Student: The target is the enamine deaminase RidA from Actinomycetes.

Target sequence: MTTVGEDVKYVTVPGLQADAAWHWVAEAGNLVFTSGAVPHDESGDIGEDLSAGAQADRAFANLERALQAAGSSMDRIVKITGYLTDPESLPEIRTIRDKWIPNRPPSTFVYVAGLVDPRMLIEFEAIAVKS

Starting binder: MSSDTRRRRKRAKRQLRQALRELRRLQRALKKNGGTKSAMLLVRHAIRKAKRQLRELDEDKSEPTVTFAEGVVENVQGMIAVLREALAKAKAAQ

Predicted complex (target, then binder):
């Protein structure tokens, strides 16, 4: 029987903040789990375009980076969860999601009162399988 | 509705109204002082969110709605803090 520590690997993700207080992605056997993908760049800059579409696009690009670092990909997602701070942003965010994940995996999106950065409109997390 | 929930509801509504007044002031000041595109998007978002939450508090007096509104108050207050910094930067660049 494999111990939990032996089956769990934390992976450094190129292009995401290397000194974050958490890991961006973990492998557990053939499964991959990501931290909440946020729209911020490697330096913590959320960017000048704070529209829901731009934030979603950057967050999905960061999600892709995390999955690829763990030997996975956007088309290997088995579950995606999104956290929105503004229900009126949902149609724009769905358009961006469909561009990044056209195979429409199991999905849950919820409206929350706020996220850790008050400028954030969206955050994603995913469960995927290795390629 | 319990008397605690009623008091918390009144406070949340007062806080959201106060936030709206400050946000409108910040919006005007950012326009006058050349605020960035991102600051203008954020202030519009904050205003829309505060107005929506006031409507929801009028339509639903339940304890879960009040609890959610208290979270929105904190989120909007965080946005105000960011916008005040953005305004200070815009004024310094003048």
């Amino acid at each position: 029987m494999t111990t939990v520590g032996e089956d769990v690997k934390y992976v450094t993700v190129p292009g995401l903040q290397a000194d974050a207080a958490w890991h961006w992605v973990a492998e557990a056997g053939n499964l991959v789990f990501t931290s909440g993908a946020v729209p911020h760049d490697e330096s913590g800059d959320i960017g000048e375009d704070l529209s829901a579409g731009a934030q979603a696009d950057r967050a999905f690009a960061n999600l892709e980076r995390a999955l690829q670092a763990a030997g996975s990909s956007m088309d290997r997602i088995v579950k995606i969860t999104g956290y929105l701070t503004d229900p009126e942003s949902l149609p724009e965010i769905r358009t961006i999601r469909d561009k990044w994940i056209p195979n429409r995996p199991p999905s849950t999106f919820v409206y929350v009162a706020g996220l850790v950065d008050p400028r954030m409109l969206i955050e994603f997390e995913a469960i995927a399988v290795k390629s | 509705m319990s008397s605690d929930t009623r008091r918390r509801r009144k406070r949340a509504k007062r806080q959201l109204r106060q936030a709206l007044r400050e946000l409108r002031r910040l919006q005007r000041a950012l326009k006058k002082n050349g605020g960035t595109k991102s600051a203008m998007l954020l202030v519009r978002h904050a205003i829309r969110k505060a107005k929506r939450q006031l409507r929801e508090l009028d339509e639903d007096k339940s304890e879960p709605t009040v609890t959610f509104a208290e979270g929105v108050v904190e989120n909007v207050q965080g946005m105000i803090a960011v916008l005040r910094e953005a305004l200070a930067k815009a004024k310094a660049a003048q």

Tutor: All structures and binding outcomes here are computed predictions, not measurements.

Student: Is Lys49→Tyr likely to make the binder stickier toward the target?

Tutor: No, likely far less sticky. Lys49, on the binder's second helix, hydrogen-bonds to the backbone of target Thr85 and Ala113. Tyrosine yields no reliable complex, perhaps because its long, rigid side chain fits poorly between those loops.

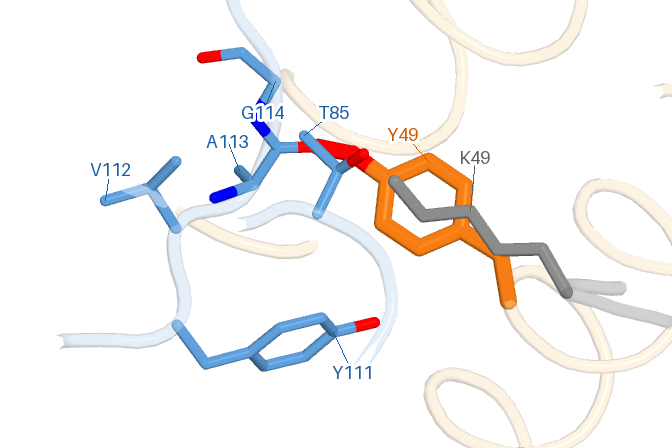
Lys49→Tyr, with the old side chain gray, the new one orange, and target residues including Thr85 and Ala113 blue. Throughout, dashed lines are the polar contacts of just the one model drawn; the text follows the consensus of the predictions, so the two can differ.

Student: Is Ser38→Leu bad news for binding?

Tutor: Yes, it is predicted to be very bad news. Ser38, also on the second helix, rests against target Leu50. With leucine the binder cannot be placed with confidence, suggesting limited room there.

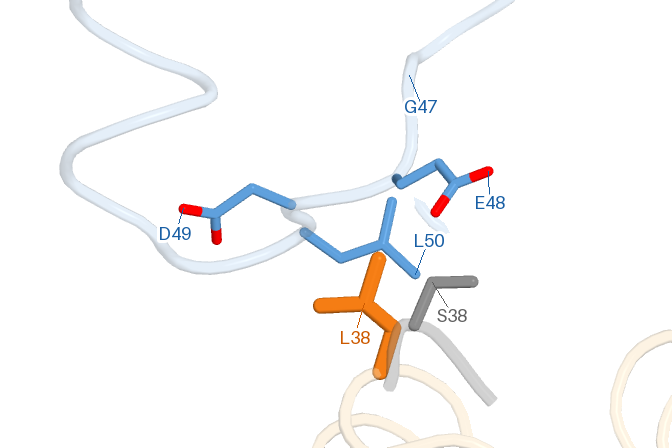
Ser38→Leu beside target Glu48, Asp49 and Leu50.

Student: If the binder carried Val82→Ile, would its binding get stronger?

Tutor: Yes, it is expected to. On the third helix, valine touches target Arg119, while isoleucine also reaches Pro118, probably improving nonpolar packing. Binder Asn75 gains a hydrogen bond to that proline's backbone too. This becomes the best design so far, and Ile82 carries forward.

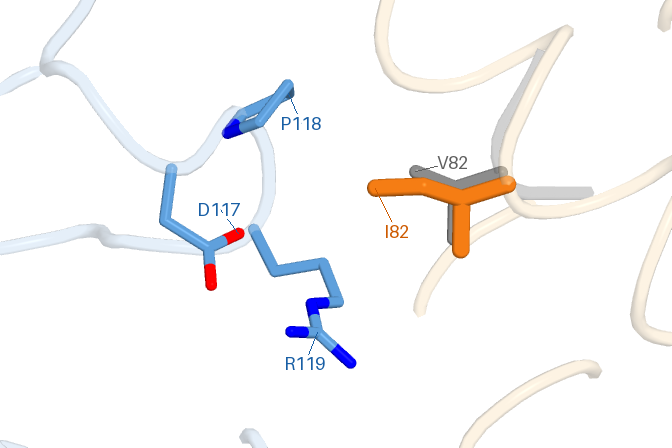
Val82→Ile beside target Pro118 and Arg119.

Student: True or false: adding Gly71→Ile strengthens binding.

Tutor: False; predicted binding gets much weaker. Gly71, on the third helix, only grazes target Ala113, and isoleucine leaves the docking uncertain. The gap may be too narrow for a branched side chain.

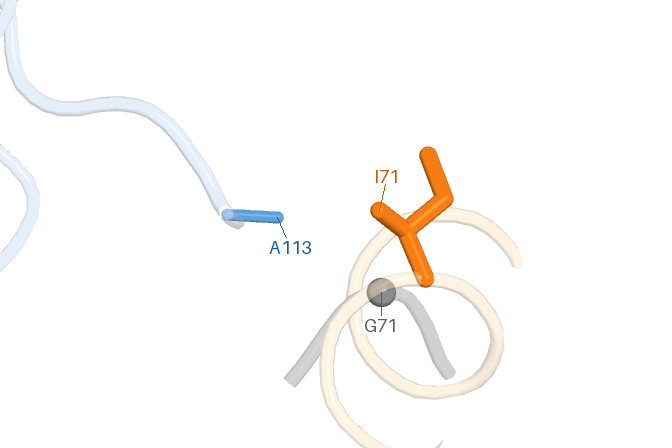
Gly71→Ile beside target Ala113.

Student: Is Lys49→Arg likely to make the binder stickier?

Tutor: No, likely less sticky than the best design so far. Arginine keeps the backbone hydrogen bonds to target Thr85 and Ala113 and adds another to Val112, while binder Asn75 loses its bond to target Pro118. These contacts don't clearly explain the decline.

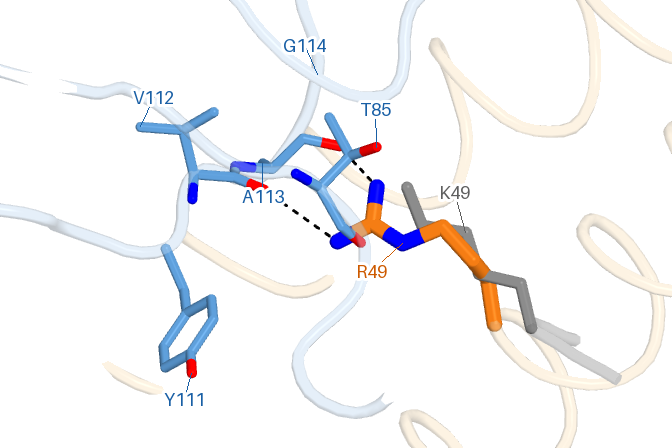
Lys49→Arg beside target Thr85, Val112 and Ala113.

Student: Does Ser38→Ala spell trouble for binding?

Tutor: No, the prediction is neither good nor bad. Alanine lies against target Glu48 and Leu50 just as serine does in the best design so far, so small size may matter more than the hydroxyl. Serine stays.

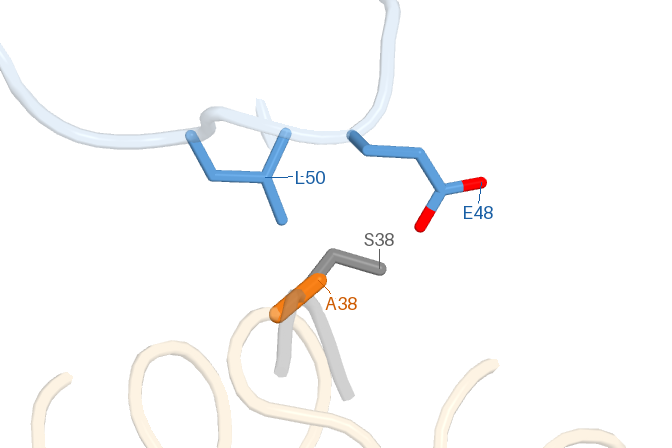
Ser38→Ala beside target Glu48 and Leu50.

Student: With Lys49→Glu, would binding get stronger?

Tutor: No, it is predicted to weaken sharply, and no dependable bound arrangement emerges. Glutamate cannot donate the hydrogen bonds that lysine offers the backbone of target Thr85 and Ala113, and nearby Asp86 on the target may repel it.

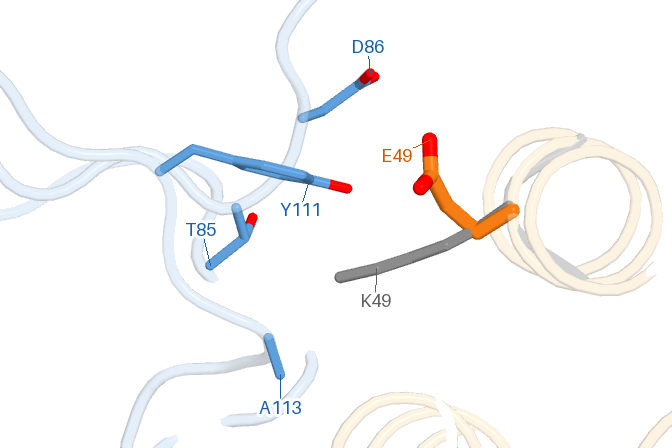
Lys49→Glu overlaid on the earlier design's pose, near target Thr85, Asp86 and Ala113.

Student: True or false: Leu42→Met strengthens binding.

Tutor: False; modelled binding gets weaker. Either side chain reaches from the second helix to target Arg119. Binder Ser38 and Leu41 gain contacts while Asn75 loses its hydrogen bond, a mixed picture that leaves the cause unclear.

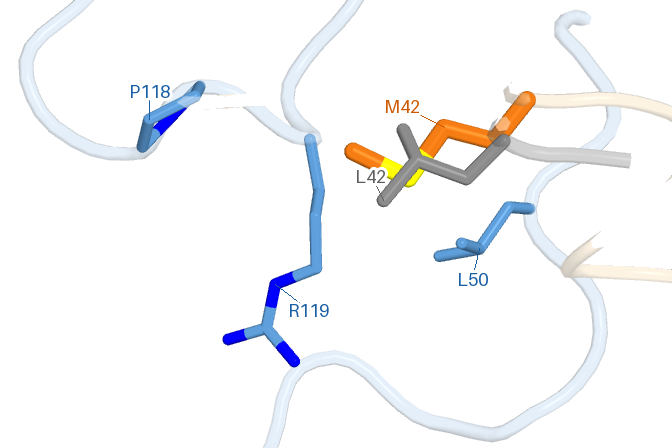
Leu42→Met beside target Leu50, Pro118 and Arg119.

Student: Is Lys49→Gln likely to give a stickier binder?

Tutor: No, likely a less sticky one. Glutamine keeps the backbone hydrogen bond to target Ala113 but drops the one to Thr85. Shorter and uncharged, it seems less able to bridge those loops.

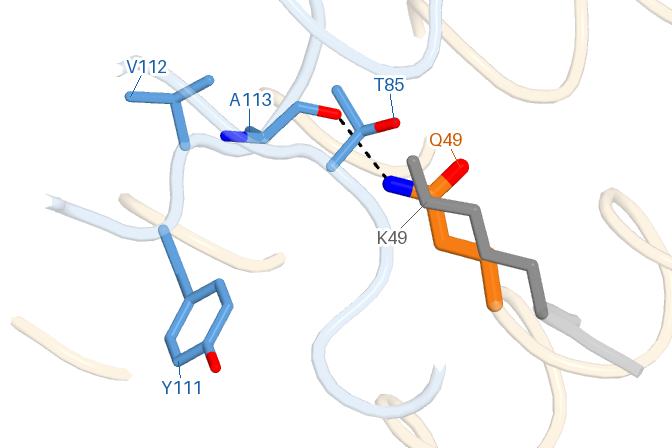
Lys49→Gln beside target Thr85 and Ala113.

Student: Is Arg52→Met bad news for binding?

Tutor: Yes, the computed news is bad. Arg52, on the second helix, forms salt bridges with target Asp86 and Glu88, whereas methionine merely leans on Pro87. Nonpolar contact apparently cannot replace charge pairing at this acidic patch.

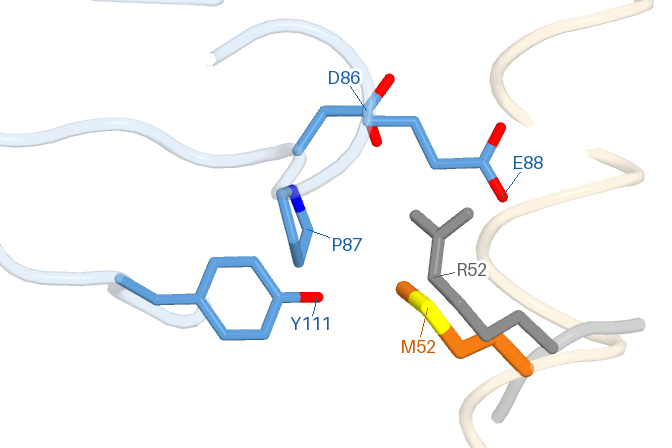
Arg52→Met beside target Asp86, Pro87 and Glu88.

Student: If the binder carried Lys49→His, would it bind more strongly?

Tutor: No, predicted binding stays about the same. Histidine keeps the backbone hydrogen bond to target Ala113 and gives up the one to Thr85, but it packs against and hydrogen-bonds to Tyr111. That may supply the compensation glutamine lacks, so a full positive charge may not be essential. Lysine is retained.

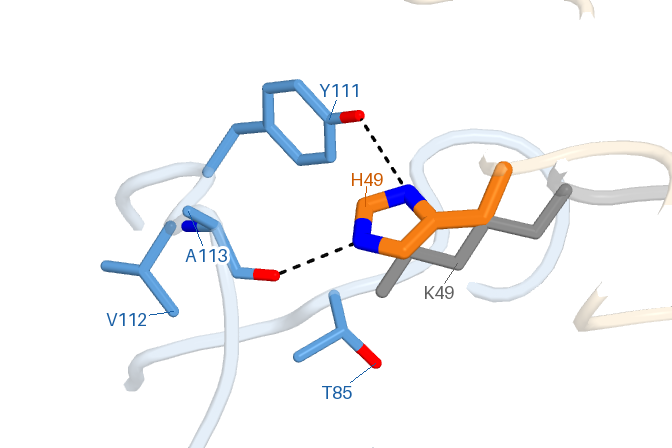
Lys49→His beside target Thr85, Tyr111 and Ala113.

Student: True or false: Met79→Phe strengthens binding.

Tutor: False; binding is expected to be far weaker. Met79, on the third helix, sits against target Pro118, and phenylalanine gives no trustworthy placement. A flexible chain may settle against the proline where a stiff ring cannot.

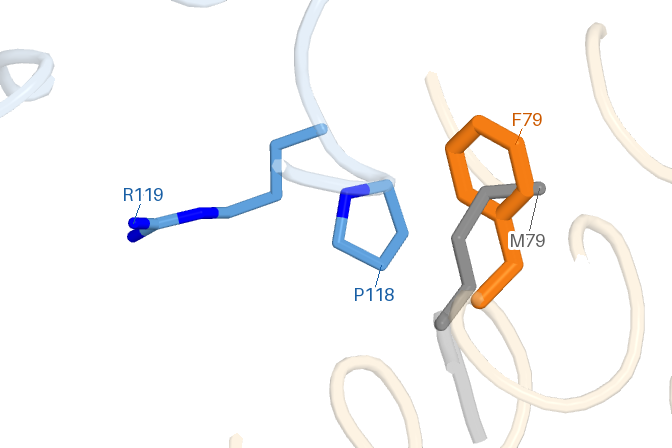
Met79→Phe beside target Pro118 and Arg119.

Student: Is Gly78→Tyr likely to make the binder stickier?

Tutor: No, likely much less sticky. Gly78, on the same helix, just brushes target Pro118, and with tyrosine the complex is uncertain. As at binder position 71, having no side chain may let the helix lie close to the target.

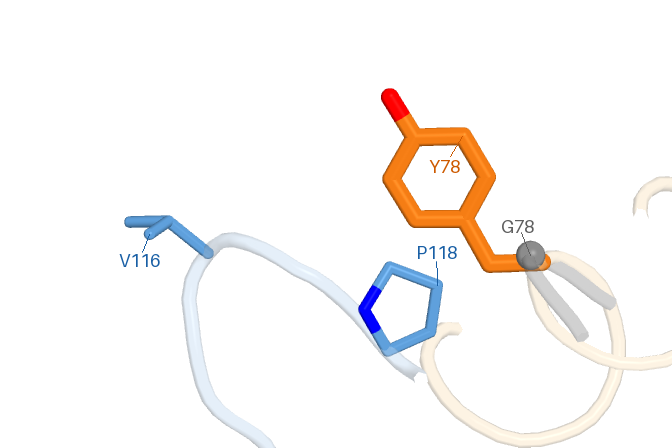
Gly78→Tyr beside target Val116 and Pro118.

Student: Would Leu42→Trp be bad news for binding?

Tutor: Yes, the predicted loss is large. Tryptophan keeps leucine's contact with target Arg119 and adds Leu121. However, binder His45 loses its packing with target Leu121, binder Ser38 no longer packs against target Leu50, and binder Asn75 loses its hydrogen bond. The big ring seems to crowd out its neighbours.

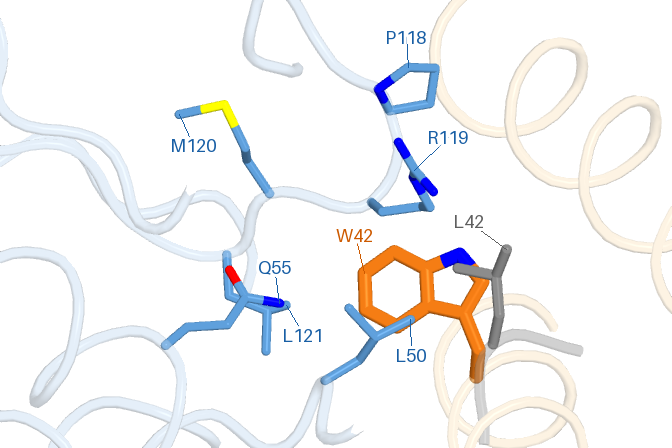
Leu42→Trp beside target Leu50, Arg119 and Leu121.

Student: With Ser38→Asn, would binding get stronger?

Tutor: No, it is modelled to weaken instead. Where serine rests against target Glu48 and Leu50, asparagine hydrogen-bonds to their backbone, while binder Asn75 loses its bond. Taken with alanine and leucine, this step suggests that extra size costs more here than hydrogen bonds repay.

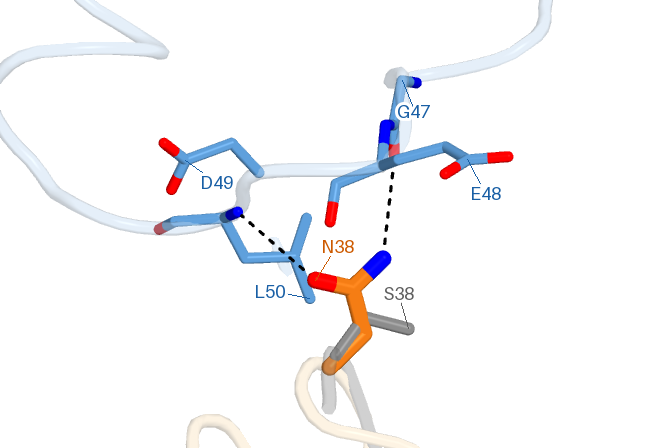
Ser38→Asn beside target Glu48 and Leu50.

Student: True or false: His45→Arg strengthens binding.

Tutor: True, predicted binding improves, and the substitution is kept. Histidine, on the second helix, touches target Asp86 and Leu121. Arginine keeps Leu121, leaves Asp86 and hydrogen-bonds to the backbone of target Leu50. Binder Ser38 gains a hydrogen bond to the backbone of target Glu48, and binder Leu41 now meets target Leu50, so arginine's reach may help secure that whole loop. Binder Asn75 loses its hydrogen bond here too, which suggests that this loss alone does not explain the earlier declines.

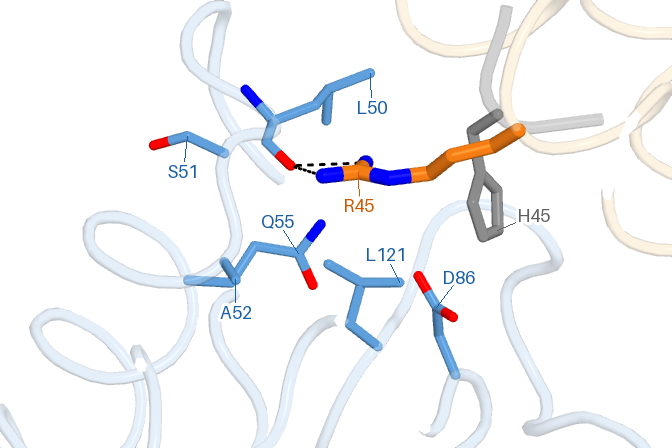
His45→Arg beside target Leu50, Asp86 and Leu121.

Student: Which design comes out best overall?

Tutor: The one carrying His45→Arg/Val82→Ile, which has a confidently modelled interface and is predicted to bind far better than the start.

Final binder: MSSDTRRRRKRAKRQLRQALRELRRLQRALKKNGGTKSAMLLVRRAIRKAKRQLRELDEDKSEPTVTFAEGVVENVQGMIAILREALAKAKAAQ

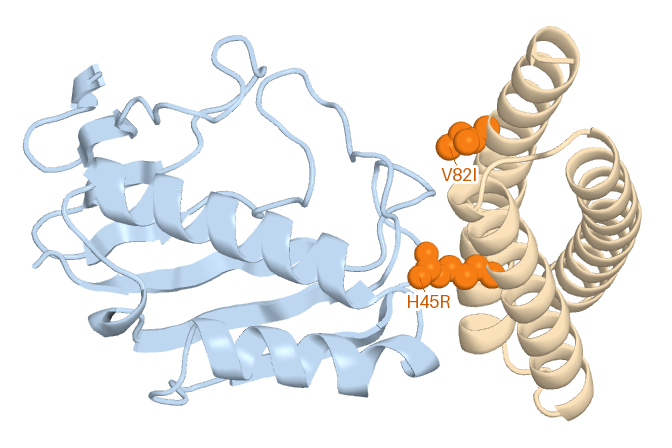
The whole final complex, with the target pale blue, the binder pale orange, and the His45→Arg/Val82→Ile side chains as orange spheres.

Student: What does this target want from a binder?

Tutor: The predictions favor a largely polar, positively charged second helix beside a mostly nonpolar face on the third.

On the second helix, they favor long hydrogen-bond donors facing the target's loop backbone: Arg45 for target Leu50, and Lys49 for target Thr85 and Ala113, with histidine a comparable choice at 49. Binder Arg52 pairs with target Asp86 and Glu88. Position 38 does best small, as serine or alanine, and position 42 as leucine against target Arg119.

On the third helix, they favor flexible Met79 against target Pro118, and Ile82 spanning target Pro118 and Arg119. Binder Phe68, Val72 and Asn75 cover the target from Val112 to Gly114. Those positions are untested, as are binder Leu41 against target Leu50 and binder Arg48 with its salt bridge to target Glu88.

The predictions disfavor bulk at binder positions 38, 71 and 78, tryptophan or methionine at 42, phenylalanine at 79, loss of the charge at 52, and tyrosine, glutamate, glutamine or arginine at 49. Extra contacts appear to help only when the side chain suits the space available.